# Nanobody replacements at the surface of a VapC family toxin

The target was a type II toxin-antitoxin system VapC family toxin from an unclassified Geothrix.

Target sequence: MKRFLLDSNVCIACLRRKPWALKALAGVSRASVAVSPLTVGELVIGAHLSEDPNRELSKVEEFLRPIQVLPFGREEAYQWAALDAQLRRLGNRIETEDAMIAATALAHEMILVTGNTKHFNRVKGLKVVDWEHHPPKGGSGS

Starting nanobody, numbered sequentially along the chain: EVQLVESGGGLVQAGGSLRLSCVASGINVLLHRMAWYRQPPGNERDWVATIFAGFTDYADSVKGRFTVSRDNAKNTLYLQMNSLEPEDTATYYCWDRFDQIWGQGTLVTVSS

The predicted pose of the binder on its target:
């Protein structure tokens, strides 16, 4: 079963109820979808900074309830360090948070779902998909 | 409608300085994860700097020379570029990571 790691922009699109994001998420099993703790942090920061933090936090918590939150521990850290060092040597460094999310996807053999596919194509071995322009087919969930 | 409009690019001699501006509409720039990218001629877009919730991060090639900042009153993102090198020649783009929206870009040319 294919498993998907959602980038922050995908989660935010779902929370803002963008039709492409809701439709894409409905096309896969929630059991096949995960987020990094970095993404969780970004969503919760956004809620705290909003005009109604309690309401926005409730929306974030409801969105995350069926979704696995992956660890960022020793395995992910080693993967991140190797990736970041490789990109630096090539002059192709990416934003630190993006490198850590990519490392999480690599460590768990997941497909990264993001709108910034060209950015992540620099990461060797990472599978990337853009659900806005290439929605999941109905073959992987209901 | 979210729009990002960059300005401040131009021709400058090596060792010089420029300040780029990115005026946002349709979002509050202070609440979004904002970034600068650049695209050298004939190359892919490269990450330059990010600002979110008071945190900043920089590509190694610009660290210590470039500074990203924001202005509440003007809903504007800035990139202060000092000690410019010919390798900094590129079209510079403002990016809203949360909405996945790019500006049109502003060209910076650094002559040797």
């Amino acid at each position: 079963m294919k498993r998907f790691l959602l980038d922050s922009n995908v989660c935010i699109a779902c929370l803002r109820r963008k039709p492409w994001a809701l439709k894409a998420l409905a096309g896969v099993s929630r059991a096949s979808v995960a987020v990094s703790p970095l993404t969780v942090g970004e969503l919760v920061i956004g809620a705290h900074l909003s005009e109604d933090p309690n309401r926005e936090l409730s929306k974030v918590e409801e969105f995350l309830r069926p979704i696995q939150v992956l660890p960022f521990g020793r395995e992910e850290a080693y993967q991140w360090a190797a990736l970041d060092a490789q990109l630096r040597r090539l002059g192709n460094r990416i934003e630190t948070e993006d490198a850590m999310i990519a490392a999480t996807a690599l460590a768990h053999e997941m497909i990264l779902v993001t709108g910034n596919t060209k950015h992540f194509n620099r990461v060797k071995g990472l599978k990337v998909v853009d659900w806005e322009h290439h929605p999941p087919k109905g073959g992987s969930g209901s | 409608e979210v729009q990002l409009v960059e300005s401040g690019g131009g021709l400058v001699q090596a060792g010089g300085s420029l300040r780029l501006s990115c005026v946002a509409s349709g979002i509050n720039v202070l609440l979004h994860r904002m970034a600068w990218y650049r695209q050298p001629p004939g190359n892919e877009r490269d990450w330059v700097a990010t600002i979110f919730a008071g945190f900043t991060d920089y590509a190694d090639s610009v660290k210590g020379r470039f500074t990203v900042s924001r202005d509440n009153a003007k809903n504007t993102l800035y990139l202060q570029m000092n000690s410019l090198e010919p390798e900094d020649t590129a079209t510079y783009y403002c990016w809203d990571r949360f909405d996945q929206i790019w500006g049109q870009g502003t060209l910076v040319t650094v002559s040797s």

Every structure and every effect on binding described here was predicted by computation, not measured.

## CDR1 and position 53 of CDR2

Trial 1 made the replacement Ala53Tyr in the binder's CDR2, and the variant was predicted to bind worse than the starting design. Neither molecule settled into a reliable position on the target, so no contacts could explain the difference. The starting design remained the running best.

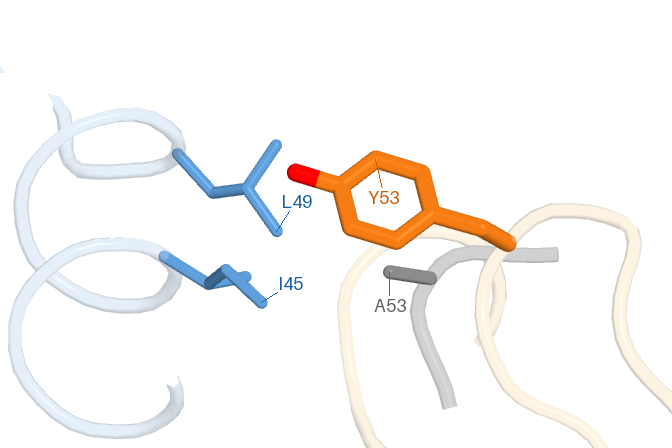
Ala53Tyr near target Ile45 and Leu49, with the old side chain in gray, the new one in orange and target residues in blue. Only one of the repeated predictions is pictured each time, with dashes for its possible hydrogen bonds; the text counts only contacts that most of the models share.

Trial 2 combined Leu31Ile in CDR1 with Ala53Val, and predicted binding improved. A well-defined complex now appeared, in which binder Ile31 lay against target Gly46 and Leu49 and binder Val53 against target Ile45 and Leu49. Compact, branched side chains plausibly suited this nonpolar stretch of helix, although their separate contributions were unknown. Both were carried forward.

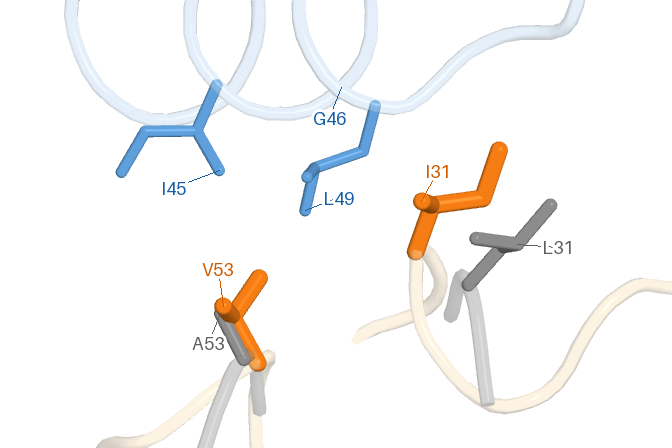
Leu31Ile and Ala53Val beside target Ile45, Gly46 and Leu49.

In trial 3, Val53Tyr together with Asp99Ser in CDR3 gave a variant predicted to bind worse than the running best. Binder Val53 had rested on target Ile45 and Leu49, and binder Asp99 had formed a salt bridge with target Arg16. The variant could not be placed reliably. Tyrosine may have been too bulky for the helix surface, and serine lacked the charge to pair with arginine. Neither was kept.

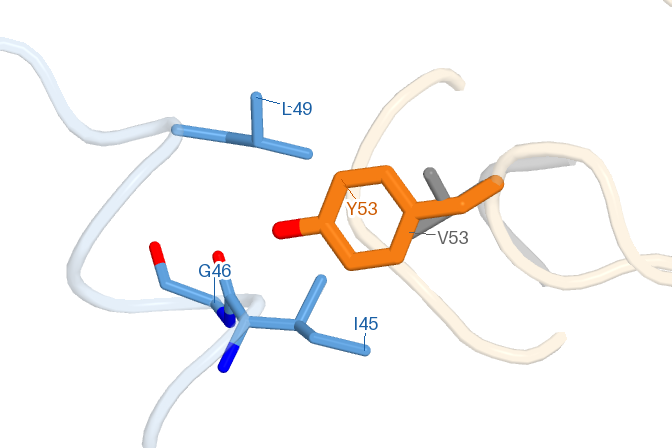
Val53Tyr near target Ile45, Gly46 and Leu49, with the variant laid onto the earlier design's pose.

## CDR3 and the aromatic side chains

Trial 4 paired Tyr58Leu in CDR2 with Asp99Asn. Predicted binding was worse, and the pair was discarded. The variant's orientation on the target was uncertain. Binder Tyr58 had hydrogen-bonded to target Arg93 through the backbone, which leucine could in principle also do. Asparagine kept the shape of Asp99 but removed the charge facing target Arg16, so the loss of that salt bridge was a possible cause shared with trial 3.

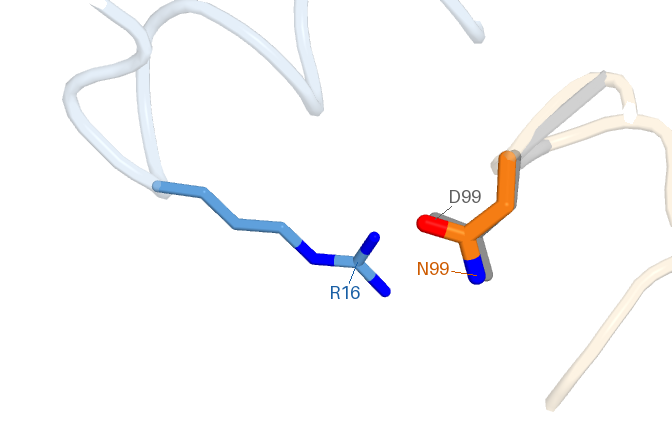
Asp99Asn near target Arg16, with the variant superimposed on the earlier design's pose.

Trial 5 introduced Phe98Trp alone in CDR3, and this design was predicted to bind better. Phenylalanine had lain against target Ser8, Ile12 and Glu42. Tryptophan gave up the Ser8 contact, kept the others and added a hydrogen bond to Glu42. Its indole ring offers both a broad nonpolar face and an NH donor, which probably suited a site where an isoleucine sat close to a carboxylate. Trp98 joined the running best.

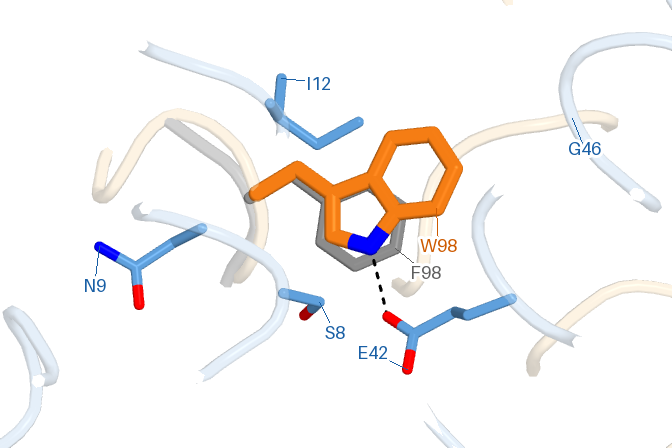
Phe98Trp among target Ser8, Asn9, Ile12, Glu42 and Gly46.

With Ile31Val in CDR1 and Phe52Leu in CDR2, trial 6 was predicted to bind far worse. Binder Ile31 had covered target Gly46 and Leu49, while binder Phe52 had covered target Glu42 and Ile45. No dependable complex emerged for the variant. Both replacements shrank side chains facing the same helix and may have left it poorly covered. The running best was unchanged.

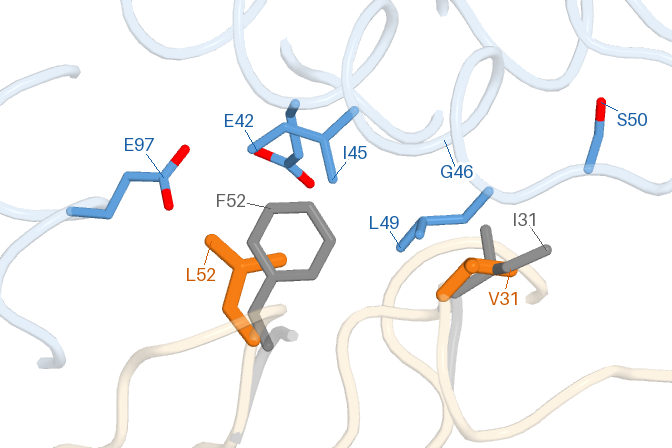
Ile31Val and Phe52Leu near target Glu42, Ile45, Gly46 and Leu49, with the variant laid onto the earlier design's pose.

## CDR2 and CDR3 along the charged surface

Trial 7 made two CDR2 replacements, Asp57Glu and Ala59His, and the result was predicted to bind better. Binder Glu57 preserved the aspartate's salt bridge with target Arg93 and its hydrogen bonds to the side chain and backbone of target Thr96, and it also packed against that threonine. Binder His59 grazed target Gly91 and Arg93, where alanine had grazed only Arg93.

Elsewhere, binder Asp60 gained a salt bridge with target Arg93, and binder Arg33 lost one with target Asp98. The longer acid may have fitted this region more closely, but the gain could not be assigned to either replacement. Both were retained.

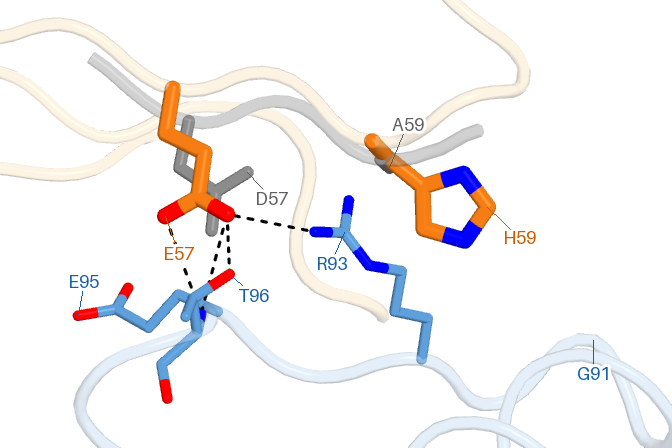
Asp57Glu and Ala59His beside target Gly91, Arg93, Glu95 and Thr96.

Phe52Leu and Trp98Glu, tested in trial 8, made predicted binding far worse. Binder Leu52 only brushed target Ile45 and lost the phenylalanine's contact with target Glu42. Binder Glu98 still lay against target Ile12, but no longer packed against or hydrogen-bonded to Glu42. The backbone hydrogen bond between binder Tyr58 and target Arg93 also disappeared. Removing both rings probably loosened the fit, and the new acid may have been repelled by Glu42. The variant was dropped.

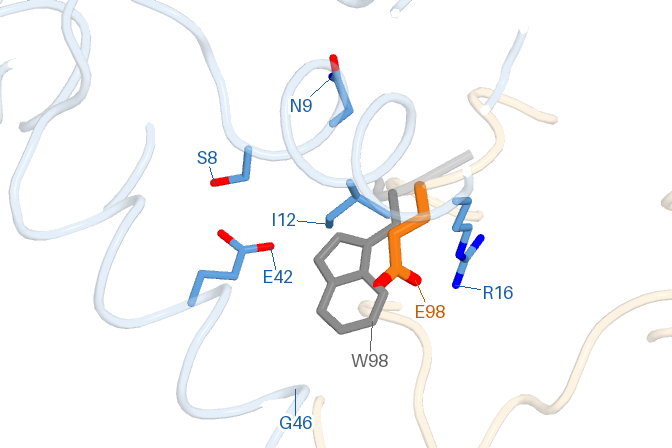
Trp98Glu among target Ser8, Asn9, Ile12, Arg16, Glu42 and Gly46.

Trial 9 combined Phe52Leu with Arg97Gly in CDR3 and was predicted to bind far worse than the running best, which stood. Binder Arg97 had formed salt bridges with target Asp7, Glu42, Glu95 and Asp98, along with a hydrogen bond to target Ser8. The variant had no reliable binding orientation. Glycine offered nothing to this acidic cluster, a likely cost, although the loss of the Phe52 ring from target Glu42 and Ile45 could also have contributed.

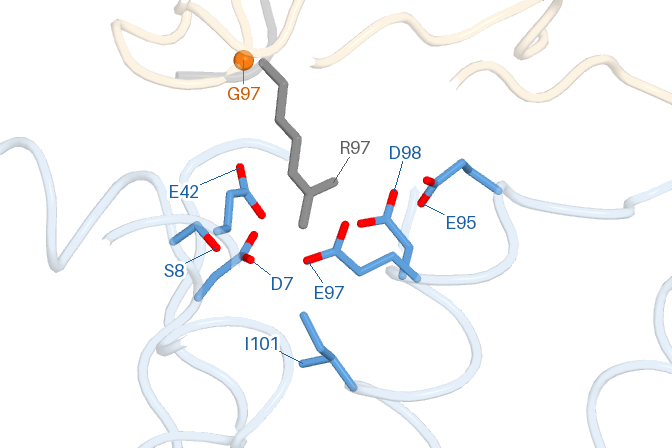
Arg97Gly near target Asp7, Ser8, Glu42, Glu95, Glu97 and Asp98.

For trial 10, the replacements were Glu57Ser and, in CDR3, Gln100Arg. The prediction was for far worse binding, and neither was adopted. Binder Glu57 had engaged target Arg93 and Thr96. Binder Gln100 had lain against target Asn9 and Gly115 and hydrogen-bonded to the backbone of target Asn116. The variant's position was unresolved, but serine was presumably too short and lacked the charge for Arg93, while arginine may have fitted the glutamine's site poorly.

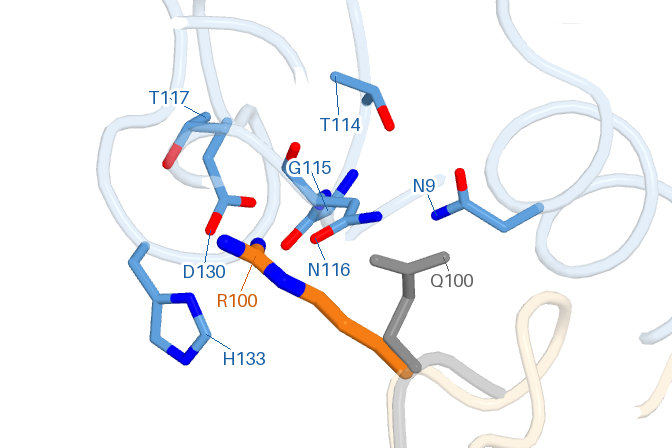
Gln100Arg near target Asn9, Gly115 and Asn116, with the variant overlaid on the earlier design's pose.

Trial 11 introduced Phe52Thr and Arg97Ser, which together were predicted to bind far worse. Binder Thr52 made no consistent contact with the target. Binder Ser97 only grazed target Asn9, leaving behind all of the arginine's salt bridges. Binder Arg33 regained its pairing with target Asp98, but this evidently did not compensate. Small polar side chains seemed unable to supply the lost reach, ring surface and charge, and the running best was kept.

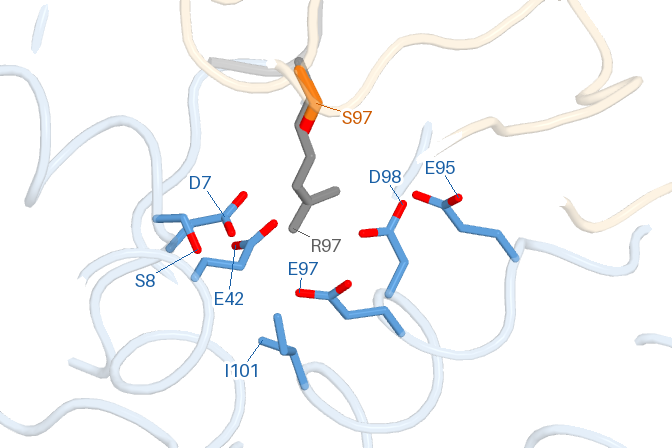
Arg97Ser near target Asp7, Ser8, Glu42, Glu95, Glu97 and Asp98.

Trial 12 restored two starting residues through His59Ala and Trp98Phe, and the variant was predicted to bind worse. Binder Ala59 lost the histidine's light contact with target Gly91 and Arg93. Binder Phe98 again lay against target Ser8, Ile12 and Glu42, without the hydrogen bond to Glu42. This agreed with the preference for tryptophan in trial 5, while leaving the histidine's own value unclear. His59 and Trp98 stayed in place.

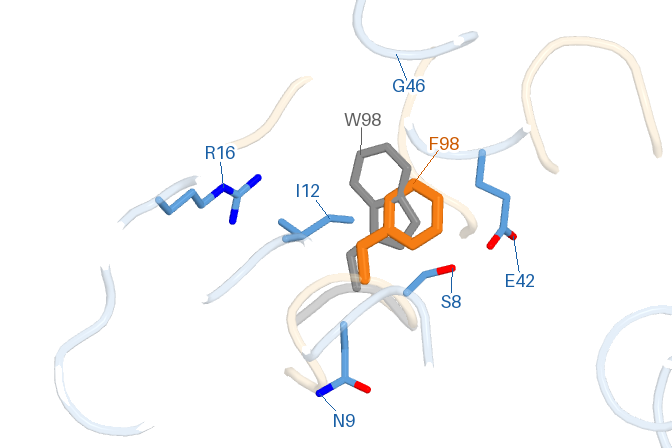
Trp98Phe among target Ser8, Asn9, Ile12, Arg16, Glu42 and Gly46.

## Polar positions in CDR1 and CDR2

Trial 13 placed Thr50Ser and Phe55Arg in CDR2, and better binding was predicted. Binder Ser50 kept the threonine's hydrogen bond and packing with target Glu95. Binder Phe55 had made no lasting contact, whereas Arg55 formed a salt bridge with target Glu97. Binder Arg33 also paired with target Asp98, while binder Asp60 lost its bridge to target Arg93. Extra positive charge near the target's acids was a plausible benefit, though it was not tested alone. Both replacements entered the running best.

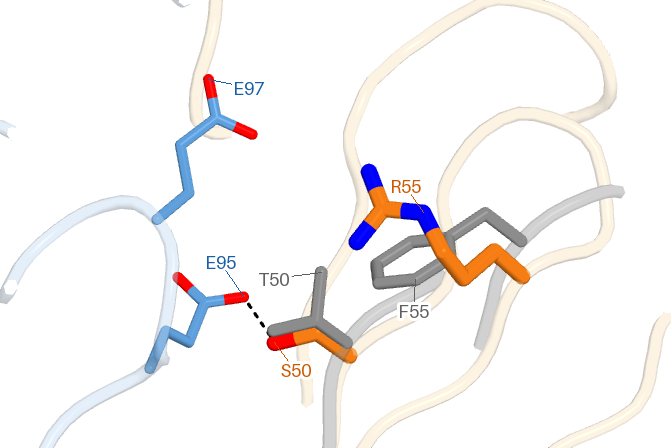
Thr50Ser and Phe55Arg beside target Glu95 and Glu97.

In trial 14, His32Gln in CDR1 and Val53Ala yielded a design predicted to bind better, and both were carried forward. Binder His32 had only brushed target Arg16, whereas Gln32 hydrogen-bonded to it, as a flexible amide readily can. Binder Ala53 had only slight contact with target Ile45 and Leu49, where valine had packed. The new hydrogen bond may have outweighed that loss. The result also showed that valine at position 53 was dispensable in this background.

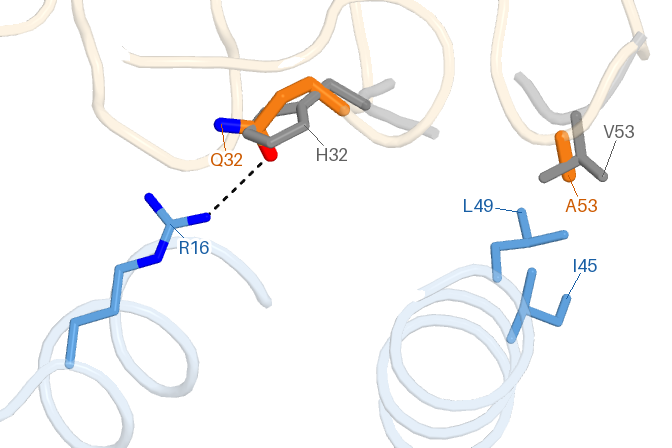
His32Gln and Val53Ala near target Arg16, Ile45 and Leu49.

Trial 15 combined Gln32Trp with Glu57His. This variant was predicted to bind far worse and was set aside. Binder Trp32 lay against target Arg16 without the glutamine's hydrogen bond. Binder His57 lost the glutamate's interactions with target Arg93 and Thr96 and merely grazed target Glu95 and Glu97.

Binder Arg97 gained a hydrogen bond to target Ser8, but the binder lost the salt bridge from Arg33 to target Glu97 and the backbone hydrogen bonds from Arg45 to target Arg122 and from Tyr58 to target Arg93. These scattered losses suggested that the nanobody had shifted, possibly because position 57 no longer held it.

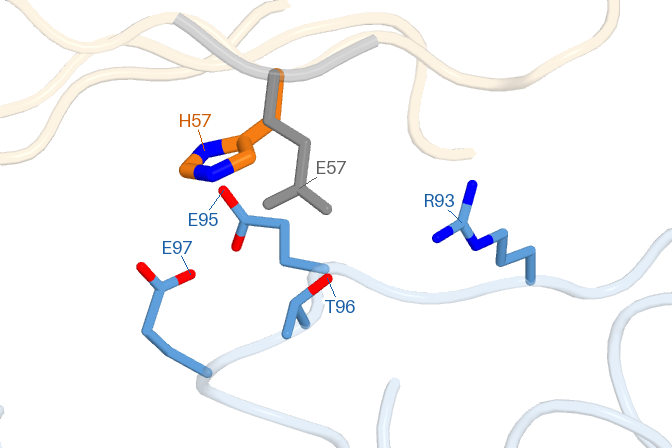
Glu57His near target Arg93, Glu95, Thr96 and Glu97.

## The resulting interface

The best design overall came from trial 14. It carried Leu31Ile, His32Gln, Thr50Ser, Phe55Arg, Asp57Glu, Ala59His and Phe98Trp, with position 53 back at alanine. It was predicted to bind far better than the starting design, and its interface was modelled with confidence.

Final sequence: EVQLVESGGGLVQAGGSLRLSCVASGINVLIQRMAWYRQPPGNERDWVASIFAGRTEYHDSVKGRFTVSRDNAKNTLYLQMNSLEPEDTATYYCWDRWDQIWGQGTLVTVSS

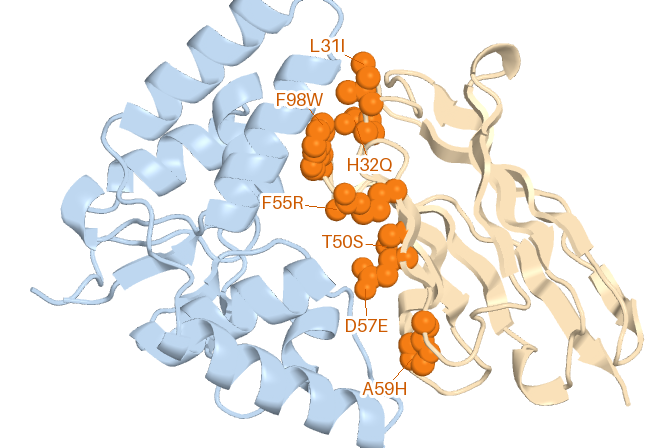
The whole final complex, with the target in pale blue, the binder in pale orange and side chains that differ from the start as orange spheres.

The predictions favored a binder that matched the target's charges. Binder Arg97 and Arg33 faced the acidic surface of target Asp7, Glu42, Glu95, Glu97 and Asp98, with a small hydroxyl side chain at position 50 bonding to Glu95. Arg55 arrived with a predicted gain, but its salt bridge was not evident in the final complex. Target Arg93 was met by binder Glu57 and Asp60, and target Arg16 by binder Asp99 and the amide of Gln32.

Against the target's helices, the predictions favored Ile31 on Leu49, an aromatic Phe52 on Glu42 and Ile45, and Trp98 on Ile12 and Glu42, the only gain traced to a single replacement. Binder Gln100 fitted beside target Asn9, Gly115 and Asn116. Framework residues Tyr37, Arg45, Asp46 and Trp47, along with Trp95 of CDR3, also contacted the target but were never varied.

Position 53 accepted alanine or valine, while both tyrosine variants were predicted to bind worse. The predictions also argued against shrinking Phe52, placing an acid at position 98, or removing the charge at positions 57, 97 or 99, although each of those changes was tested only alongside another replacement.